# Supplementary Note: Sequence Variants of a Minibinder Against Ribosomal Protein bS6

The target was the small ribosomal subunit protein bS6 from Chloroflexota, and the binder was a 63-residue minibinder.

Target sequence: MVSNYELIFIVHPSVSDEELAGEITKVSDLVAKLGGSTSEVTQWGRKKLAYPIKKSNEGNYVLAKIDLNPTKIGEFDSSLKMSNTVLRHLIVNPNN

Starting binder sequence: MEIYFSGIESPEEEFKMFIQMMYPILIYRLDGNKEPSPYEEKYIKEKAKEYYKDYLKQKKERQ

In silico complex, binder last:
Amino acid sequence: MVSNYELIFIVHPSVSDEELAGEITKVSDLVAKLGGSTSEVTQWGRKKLAYPIKKSNEGNYVLAKIDLNPTKIGEFDSSLKMSNTVLRHLIVNPNN
Amino acid sequence: MEIYFSGIESPEEEFKMFIQMMYPILIYRLDGNKEPSPYEEKYIKEKAKEYYKDYLKQKKERQ
Repeated sequence: MVSNYELIFIVHPSVSDEELAGEITKVSDLVAKLGGSTSEVTQWGRKKLAYPIKKSNEGNYVLAKIDLNPTKIGEFDSSLKMSNTVLRHLIVNPNN
Repeated sequence: MEIYFSGIESPEEEFKMFIQMMYPILIYRLDGNKEPSPYEEKYIKEKAKEYYKDYLKQKKERQ
């Protein structure tokens, strides 16, 4: 069983726009490793942060749709927290 | 509703970051990157605050 999740994550601005595709692939591979799939990836671009994170006032926002078993979402959340390049992430299940 | 958010700053900073990150999700639901009208903007801000209240409830229950 999979649930549909919406993910937004913010990448440190030291990651170039060219390198950003690699970071998106890393997130997508993590989802796949957990048995899910990623779709509808939208790069929102660089935006000012509400407050500085890791000495940066901006970040590169990426939105994606994730299909993943609810029993795996906690592991996915934890893995994103361990990333050195993903500053913040937000995961929402819209079906409730 | 399930919400996972990596914000662990002060309550004020957590709120601000949550709203800022919830905003693109809500705009995307209105058909992509389209610039919202003033009325849509108000709705999105209020909806984002509702999500934040749900998040706080879930966070408390998880601890």

All structures here are computed models, and every reported gain, loss or absence of change in binding is likewise a computational estimate, not a measurement.

The binder used two elements. Its first strand paired with the target strand containing Ile91 and Asn93, backbone to backbone. Its first helix lay across a greasy patch formed by target residues Ile8, Ile10, Trp44 and Leu90. Around that patch the target offered polar and charged groups: Glu6, Glu40, Asp77, Lys81 and Arg88. Each variant below was built on the running best, which at first was the starting design.

## The strand edge and the chain start

The first variant carried glutamine in place of Met1, aspartate in place of Glu2 and tyrosine in place of Phe18. It was predicted to bind more weakly, and the running best stayed as it was. Gln1 gained a hydrogen bond to the backbone of target Asn93, and Tyr18 still packed on Leu90. Asp2 kept its hydrogen bond to target Tyr5 but no longer packed against it, perhaps because its side chain is shorter.

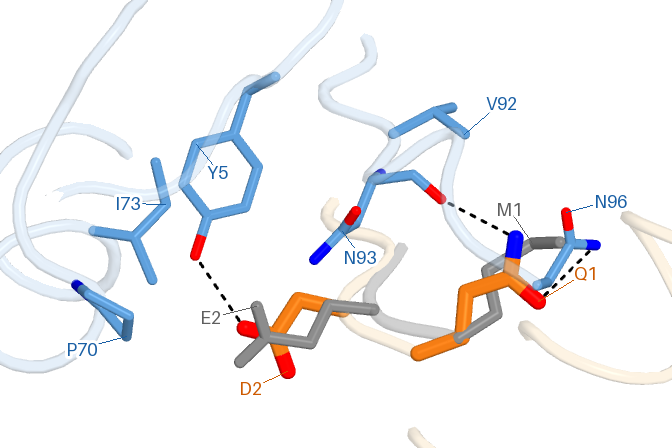
Aspartate in place of Glu2 and glutamine in place of Met1, near target residues Tyr5, Pro70, Ile73, Val92, Asn93 and Asn96 (old side chains gray, new ones orange, target blue). Dashes in these pictures mark polar contacts in a single prediction; the text follows the consensus of the predictions, so the two can differ.

The next variant combined asparagine in place of Glu2, lysine in place of Met21 and phenylalanine in place of Ile25. Together these substitutions were predicted to weaken binding severely, and they were dropped. The model gave no reliable arrangement, so new contacts cannot be described. Met21 had sat among Ile8, Ile10 and Leu90 of the target, where a lysine charge would probably be poorly accommodated.

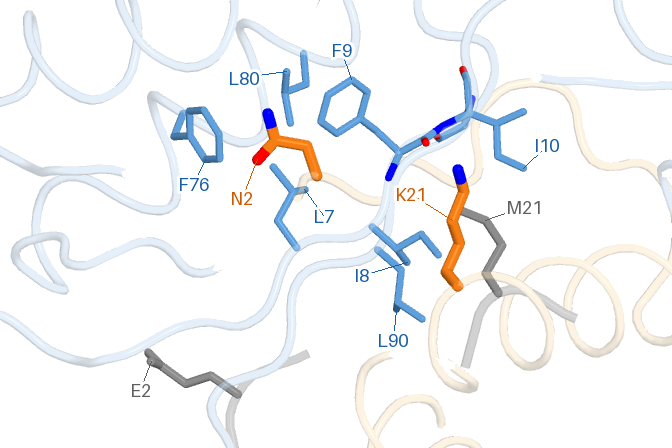
Lysine in place of Met21 and asparagine in place of Glu2, laid onto the earlier design's pose, near target residues Leu7, Ile8, Phe9, Ile10, Phe76, Leu80, Arg88 and Leu90.

Another variant had arginine in place of Glu2, aspartate in place of Tyr28 and asparagine in place of Gly32. It was predicted to bind far worse and was not kept. Again no trustworthy pose emerged. Tyr28 had hydrogen-bonded to target Glu40 and packed on Leu63 and Lys65; an aspartate there would bring negative charge towards Glu40, a likely but unproven contributor. Gly32 had made no steady contact.

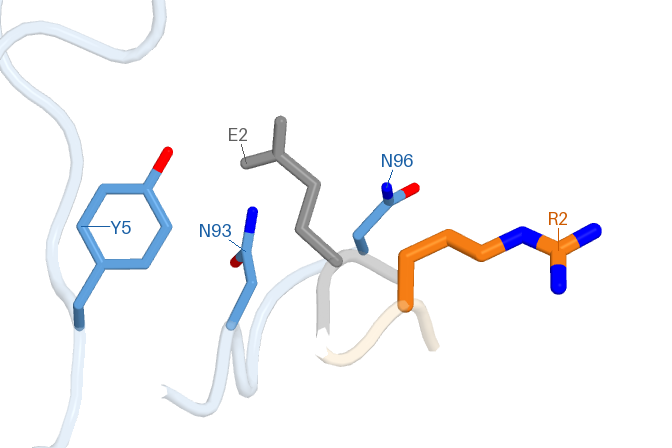
Arginine in place of Glu2, near target residues Tyr5, Asn93 and Asn96.

Serine in place of Met1 and proline in place of Asn33 came next. This pair was predicted to improve binding, and both substitutions were carried forward. Met1 had hardly met the target, whereas Ser1 hydrogen-bonded to Asn96 through both its backbone and its side chain. Pro33, in a loop, packed on target Trp44, where Asn33 had made no steady contact. The small polar residue and the greasy one each seem to suit their surroundings, but their shares cannot be separated.

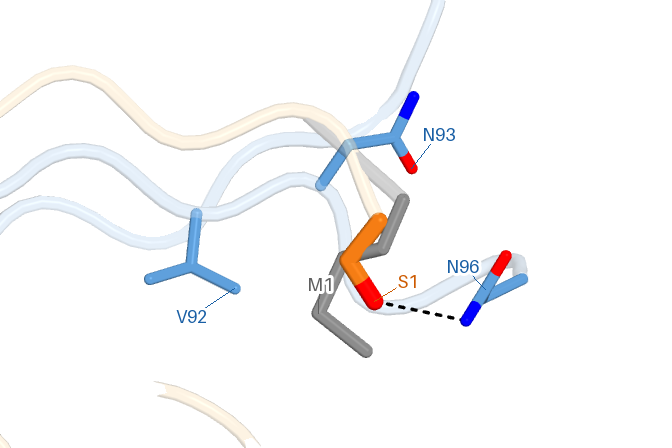
Serine in place of Met1, near target residues Val92, Asn93 and Asn96.

## The helix face and the greasy patch

With Ser1 and Pro33 in place, a variant took glutamine in place of Glu9 and valine in place of Ile25. It was predicted to bind more weakly, so the running best was unchanged. Glu9 had formed a salt bridge with target Arg88 and a hydrogen bond to Tyr51; uncharged Gln9 held neither. Val25 still packed on Glu6 and Ile8, which makes the lost charge pairing the more visible change, though not a proven cause.

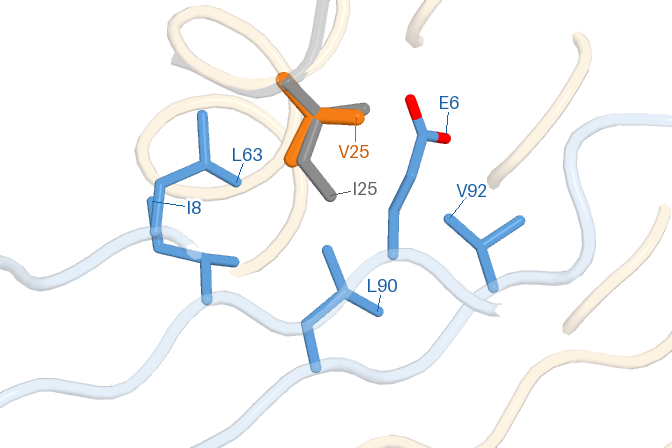
Valine in place of Ile25, near target residues Glu6, Ile8, Leu63, Leu90 and Val92.

Tryptophan in place of Tyr4, glutamine in place of Met17 and leucine in place of Met21 were then tried together. The combination was predicted to impair binding and was set aside. Trp4 kept its neighbors and added Gly74, and Leu21 matched the contacts of Met21. Gln17 exchanged packing on target Leu49 and Tyr51 for a hydrogen bond to Arg88, perhaps a poor trade on a greasy stretch.

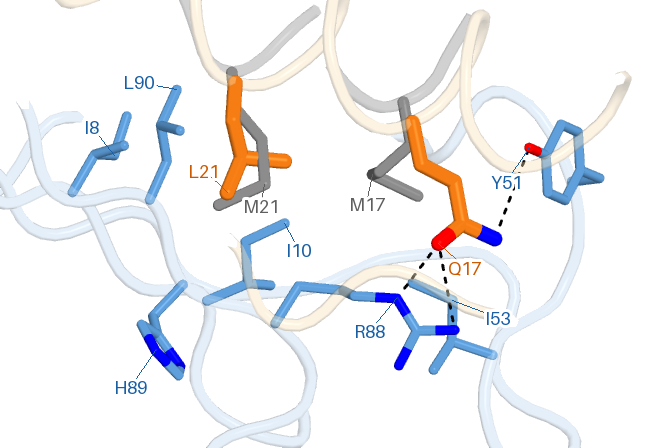
Leucine in place of Met21 and glutamine in place of Met17, near target residues Ile8, Ile10, Tyr51, Ile53, Arg88, His89 and Leu90.

A further variant held glutamine in place of Phe5, aspartate in place of Ile25 and isoleucine in place of Tyr51. Its predicted binding was far weaker, and none of the three was retained. No dependable pose was obtained. Ile25 had packed on target Glu6 and Ile8, so an aspartate there would probably meet both a greasy surface and a like charge.

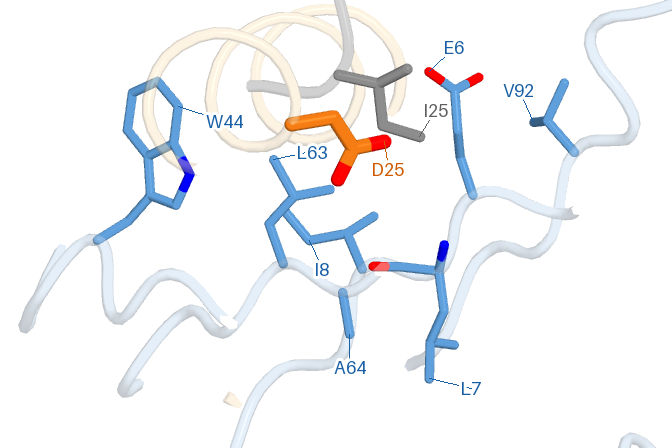
Aspartate in place of Ile25, laid onto the earlier design's pose, near target residues Glu6, Leu7, Ile8, Trp44, Leu63, Ala64 and Val92.

## Strand position 4 and the following loop

Asparagine in place of Ser1, arginine in place of Tyr4 and alanine in place of Ile27 formed the next variant. It was predicted to bind worse, and the running best stood. Arg4 gained a salt bridge with target Asp77. Elsewhere, Asn1 kept only a backbone hydrogen bond to Asn96, and Ala27 and Pro33 largely or wholly lost their packing on Trp44. Those losses may have outweighed the new charge pair.

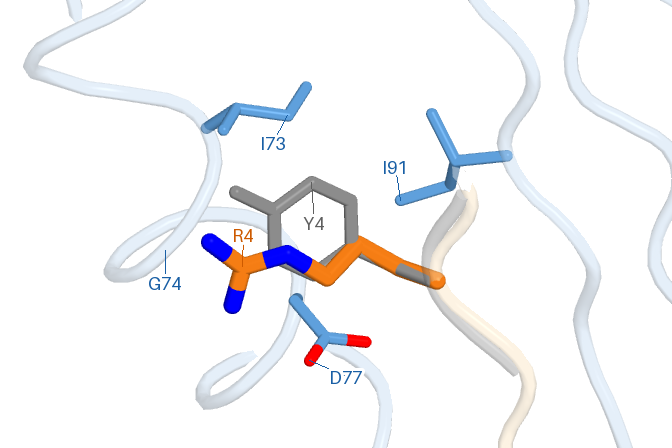
Arginine in place of Tyr4, near target residues Ile73, Gly74, Asp77 and Ile91.

Aspartate in place of Glu9 was paired with leucine in place of Met21. The predicted effect was neutral, and neither substitution was adopted. Asp9 preserved the salt bridge with target Arg88 and the hydrogen bond to Tyr51, while Leu21 still packed on Ile8, Ile10 and Leu90. Both replacements kept the character of the original side chain, which plausibly explains the small effect.

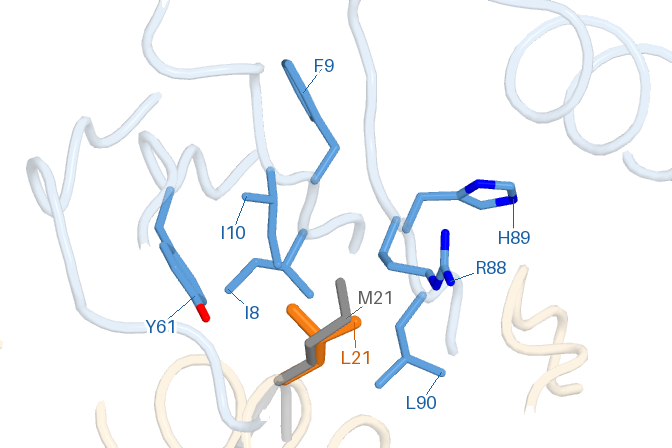
Leucine in place of Met21, near target residues Ile8, Phe9, Ile10, Tyr61, Arg88, His89 and Leu90.

Methionine in place of Tyr4 and tryptophan in place of Gly7 made up another variant. These changes were predicted to weaken binding and were left out. Met4 kept Asp77 and Ile91 but gave up packing on Ile73. Trp7 packed on target Arg88, while Ser1 lost its packing on Asn96. The contacts do not single out a cause.

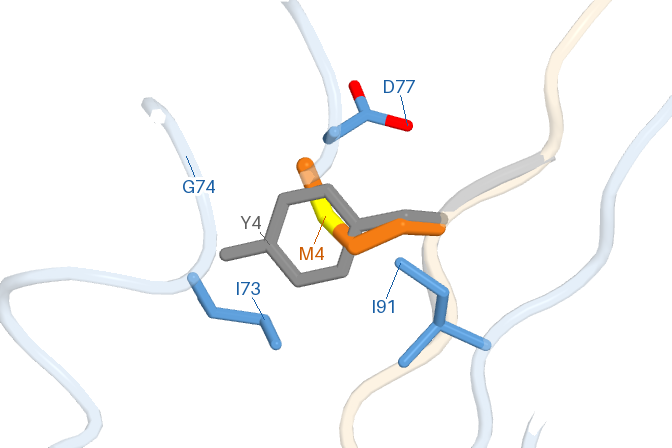
Methionine in place of Tyr4, near target residues Ile73, Gly74, Asp77 and Ile91.

Next came tyrosine in place of Glu2, asparagine in place of Met17 and tyrosine in place of Phe18. The variant was predicted to bind far more weakly, and the running best remained. Its pose was too uncertain to read. Asn17 would offer little greasy surface to target Leu49 and Tyr51, one possible factor among three changes.

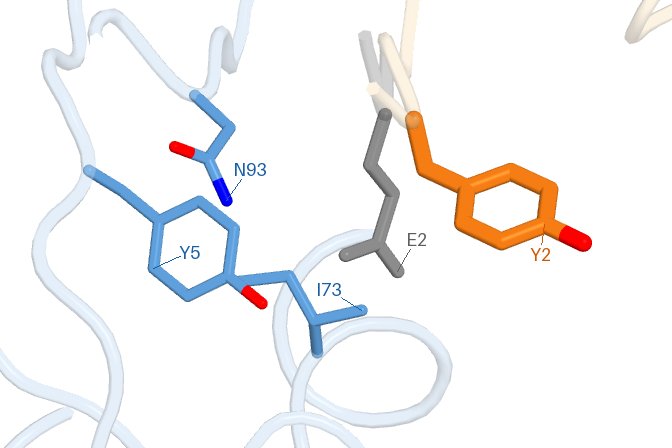
Tyrosine in place of Glu2, near target residues Tyr5, Ile73 and Asn93.

Aspartate in place of Ser6, leucine in place of Glu9 and histidine in place of Phe18 were combined. They were predicted to be strongly deleterious and were rejected. Asp6 lost the side-chain hydrogen bond to the backbone of target His89, Leu9 lost the salt bridge with Arg88, and His18 hardly met Leu90. Losing both charge pairing and greasy contact probably hurt, but no single change can be blamed.

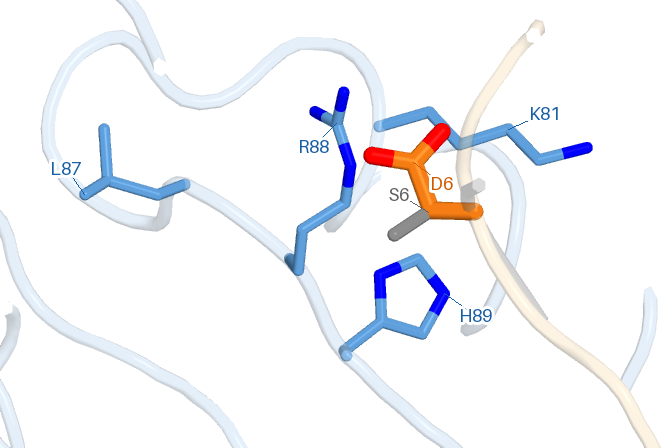
Aspartate in place of Ser6, near target residues Lys81, Leu87, Arg88 and His89.

One variant brought together arginine in place of Tyr4, aspartate in place of Gly7 and asparagine in place of Ile27. It was predicted to bind more tightly, and all three substitutions joined the running best. Arg4 formed a salt bridge with target Asp77 while still packing on Ile73 and Ile91, and Asp7 formed another with Lys81. Asn27 barely reached Trp44, and Glu9 lost its salt bridge with Arg88. The two new pairs of opposite charges likely compensated.

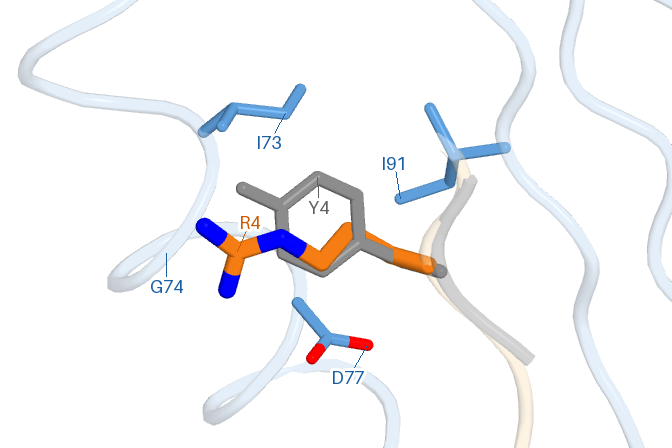
Arginine in place of Tyr4, near target residues Ile73, Gly74, Asp77 and Ile91.

## Strand and helix around the new charges

On that background, threonine replaced Ser1, tyrosine replaced Glu2 and histidine replaced Ser6. The variant was predicted to bind far worse and was discarded. Thr1 packed on target Asn96 but lost both hydrogen bonds to it. Tyr2 lost the hydrogen bond to Tyr5, and His6 lost the backbone pairing with His89. The loss of several polar contacts at once is the likeliest reason.

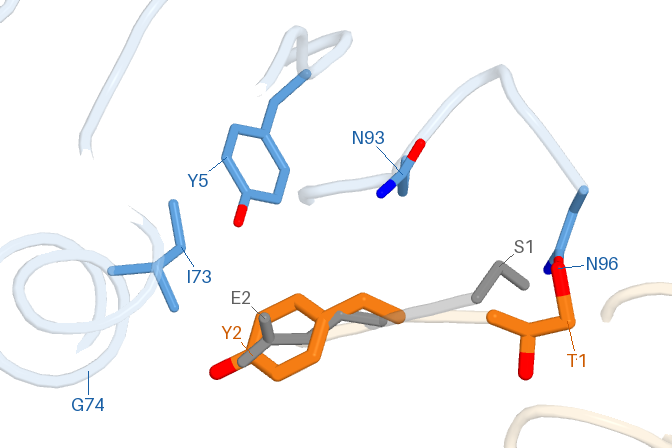
Tyrosine in place of Glu2 and threonine in place of Ser1, near target residues Tyr5, Ile73, Gly74, Asn93 and Asn96.

Arginine in place of Met17, leucine in place of Phe18 and glutamate in place of Ile25 followed. Binding was predicted to be drastically weaker, so the running best was kept. The model yielded no settled pose. Met17 had packed on target Arg88, which an arginine would probably repel, and Glu25 would place a charge near Glu6 and greasy Ile8.

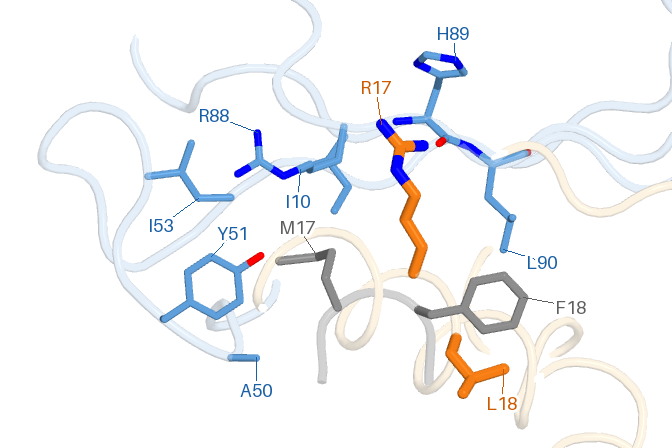
Arginine in place of Met17 and leucine in place of Phe18, laid onto the earlier design's pose, near target residues Ile10, Ala50, Tyr51, Ile53, Arg88, His89 and Leu90.

Methionine in place of Phe5 was joined by alanine in place of Tyr28. The pair was predicted to impair binding greatly and was not carried on. The binder shifted in the model: Met5 lost steady contact, Ala28 barely met target Leu63, and Glu2 lost its bonds to Tyr5 and Asn93. Alanine cannot replace the side-chain hydrogen bond of Tyr28 to Glu40, a plausible part of the loss.

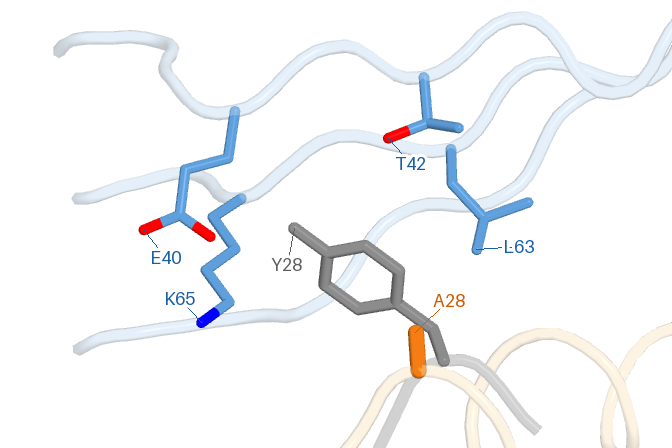
Alanine in place of Tyr28, near target residues Glu40, Thr42, Leu63 and Lys65.

A variant with serine in place of Ile3, tyrosine in place of Met17 and aspartate in place of Lys34 was also modelled. Predicted binding fell sharply, and the changes were abandoned. No credible pose was available. Ile3 had only brushed Leu90, Ile91 and Val92, and Lys34 had no steady contact, so the earlier contacts do not explain the size of the drop.

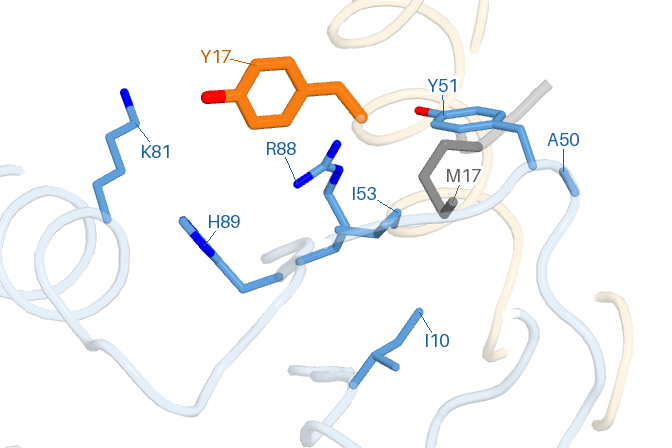
Tyrosine in place of Met17, laid onto the earlier design's pose, near target residues Ile10, Ala50, Tyr51, Ile53, Lys81, Arg88 and His89.

Threonine in place of Ser1 was tested again, now with arginine in place of Gln20. This variant was predicted to bind much more weakly, leaving the running best in place. The pose was unreliable. Gln20 had hydrogen-bonded to the backbone of target Lys48 and Ala50 and to Tyr61; a larger, charged arginine near Lys48 would probably disturb that network.

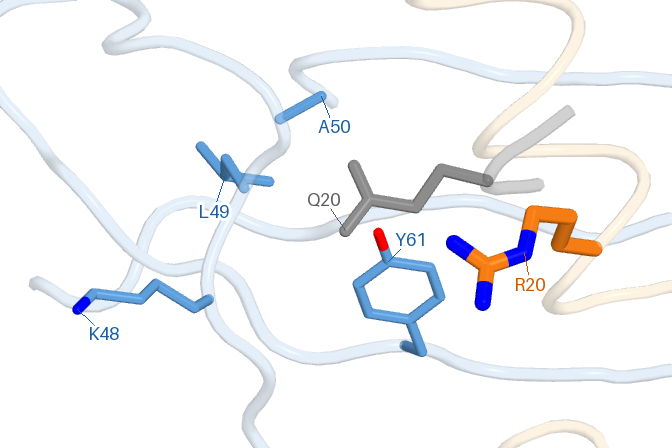
Arginine in place of Gln20, laid onto the earlier design's pose, near target residues Lys48, Leu49, Ala50 and Tyr61.

Methionine in place of Phe5, alanine in place of Lys16 and glutamate in place of Lys49 were then combined. The set was predicted to be neutral and was not adopted. Met5 still packed on target Leu90, as one greasy residue may do for another. Lys16 had made only marginal contact, and Lys49 none that was steady.

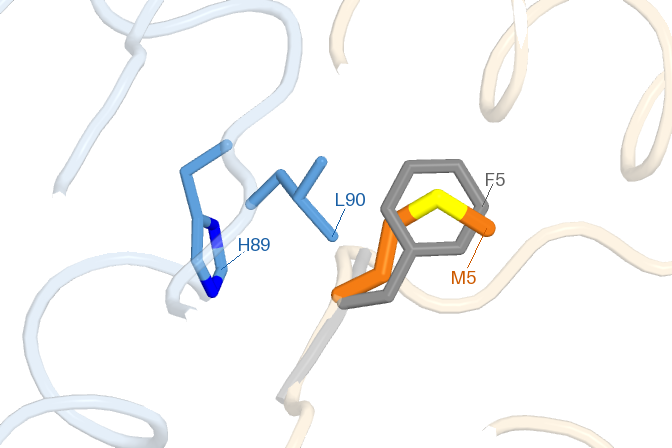
Methionine in place of Phe5, near target residues His89 and Leu90.

## The complete interface

The best design overall was therefore the running best that carried Ser1, Arg4, Asp7, Asn27 and Pro33. It was predicted to bind far more tightly than the starting design.

Final binder sequence: SEIRFSDIESPEEEFKMFIQMMYPILNYRLDGPKEPSPYEEKYIKEKAKEYYKDYLKQKKERQ

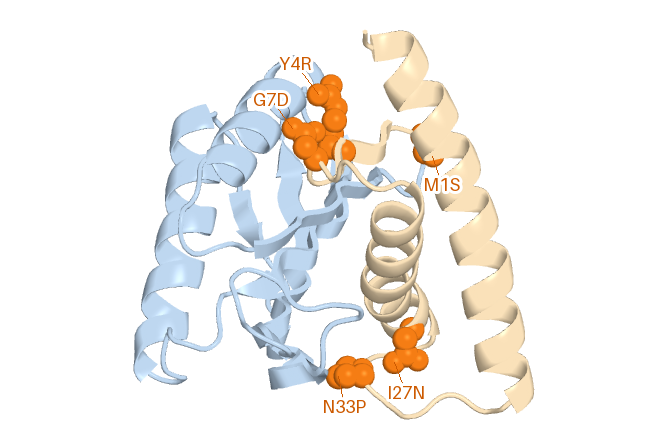
The whole final complex, with the target pale blue, the binder pale orange and the side chains that differ from the start shown as orange spheres.

## What this target asks of a binder

The predictions favored a strand that paired with target residues Ile91 and Asn93 and carried polar groups suited to its neighbors. Serine at position 1 served Asn96; asparagine and threonine appeared only in weaker combinations. Glutamate at position 2 bonded to Tyr5, and no variant that replaced it did better. Arginine at position 4 suited Asp77 and aspartate at position 7 suited Lys81, but the arginine also appeared in a weaker variant, so its benefit depended on its companions or the background.

On the helix, greasy side chains were favored at positions 18, 21 and 25, facing Leu90 and Ile8. Leucine was tolerated at position 21, and methionine at position 5, each in a neutral combination. Methionine at position 17 was never improved upon. Gln20 and Tyr28 appeared valuable for their hydrogen bonds, although every test of them included other changes. Proline at position 33 offered packing on Trp44.

The predictions advise against placing charges in the greasy patch, setting like charges against Glu6, Glu40 or Arg88, and giving up the polar contacts of Ser1, Glu2 and Ser6. Because most substitutions were tested in groups, these are leanings to check one at a time, not settled rules.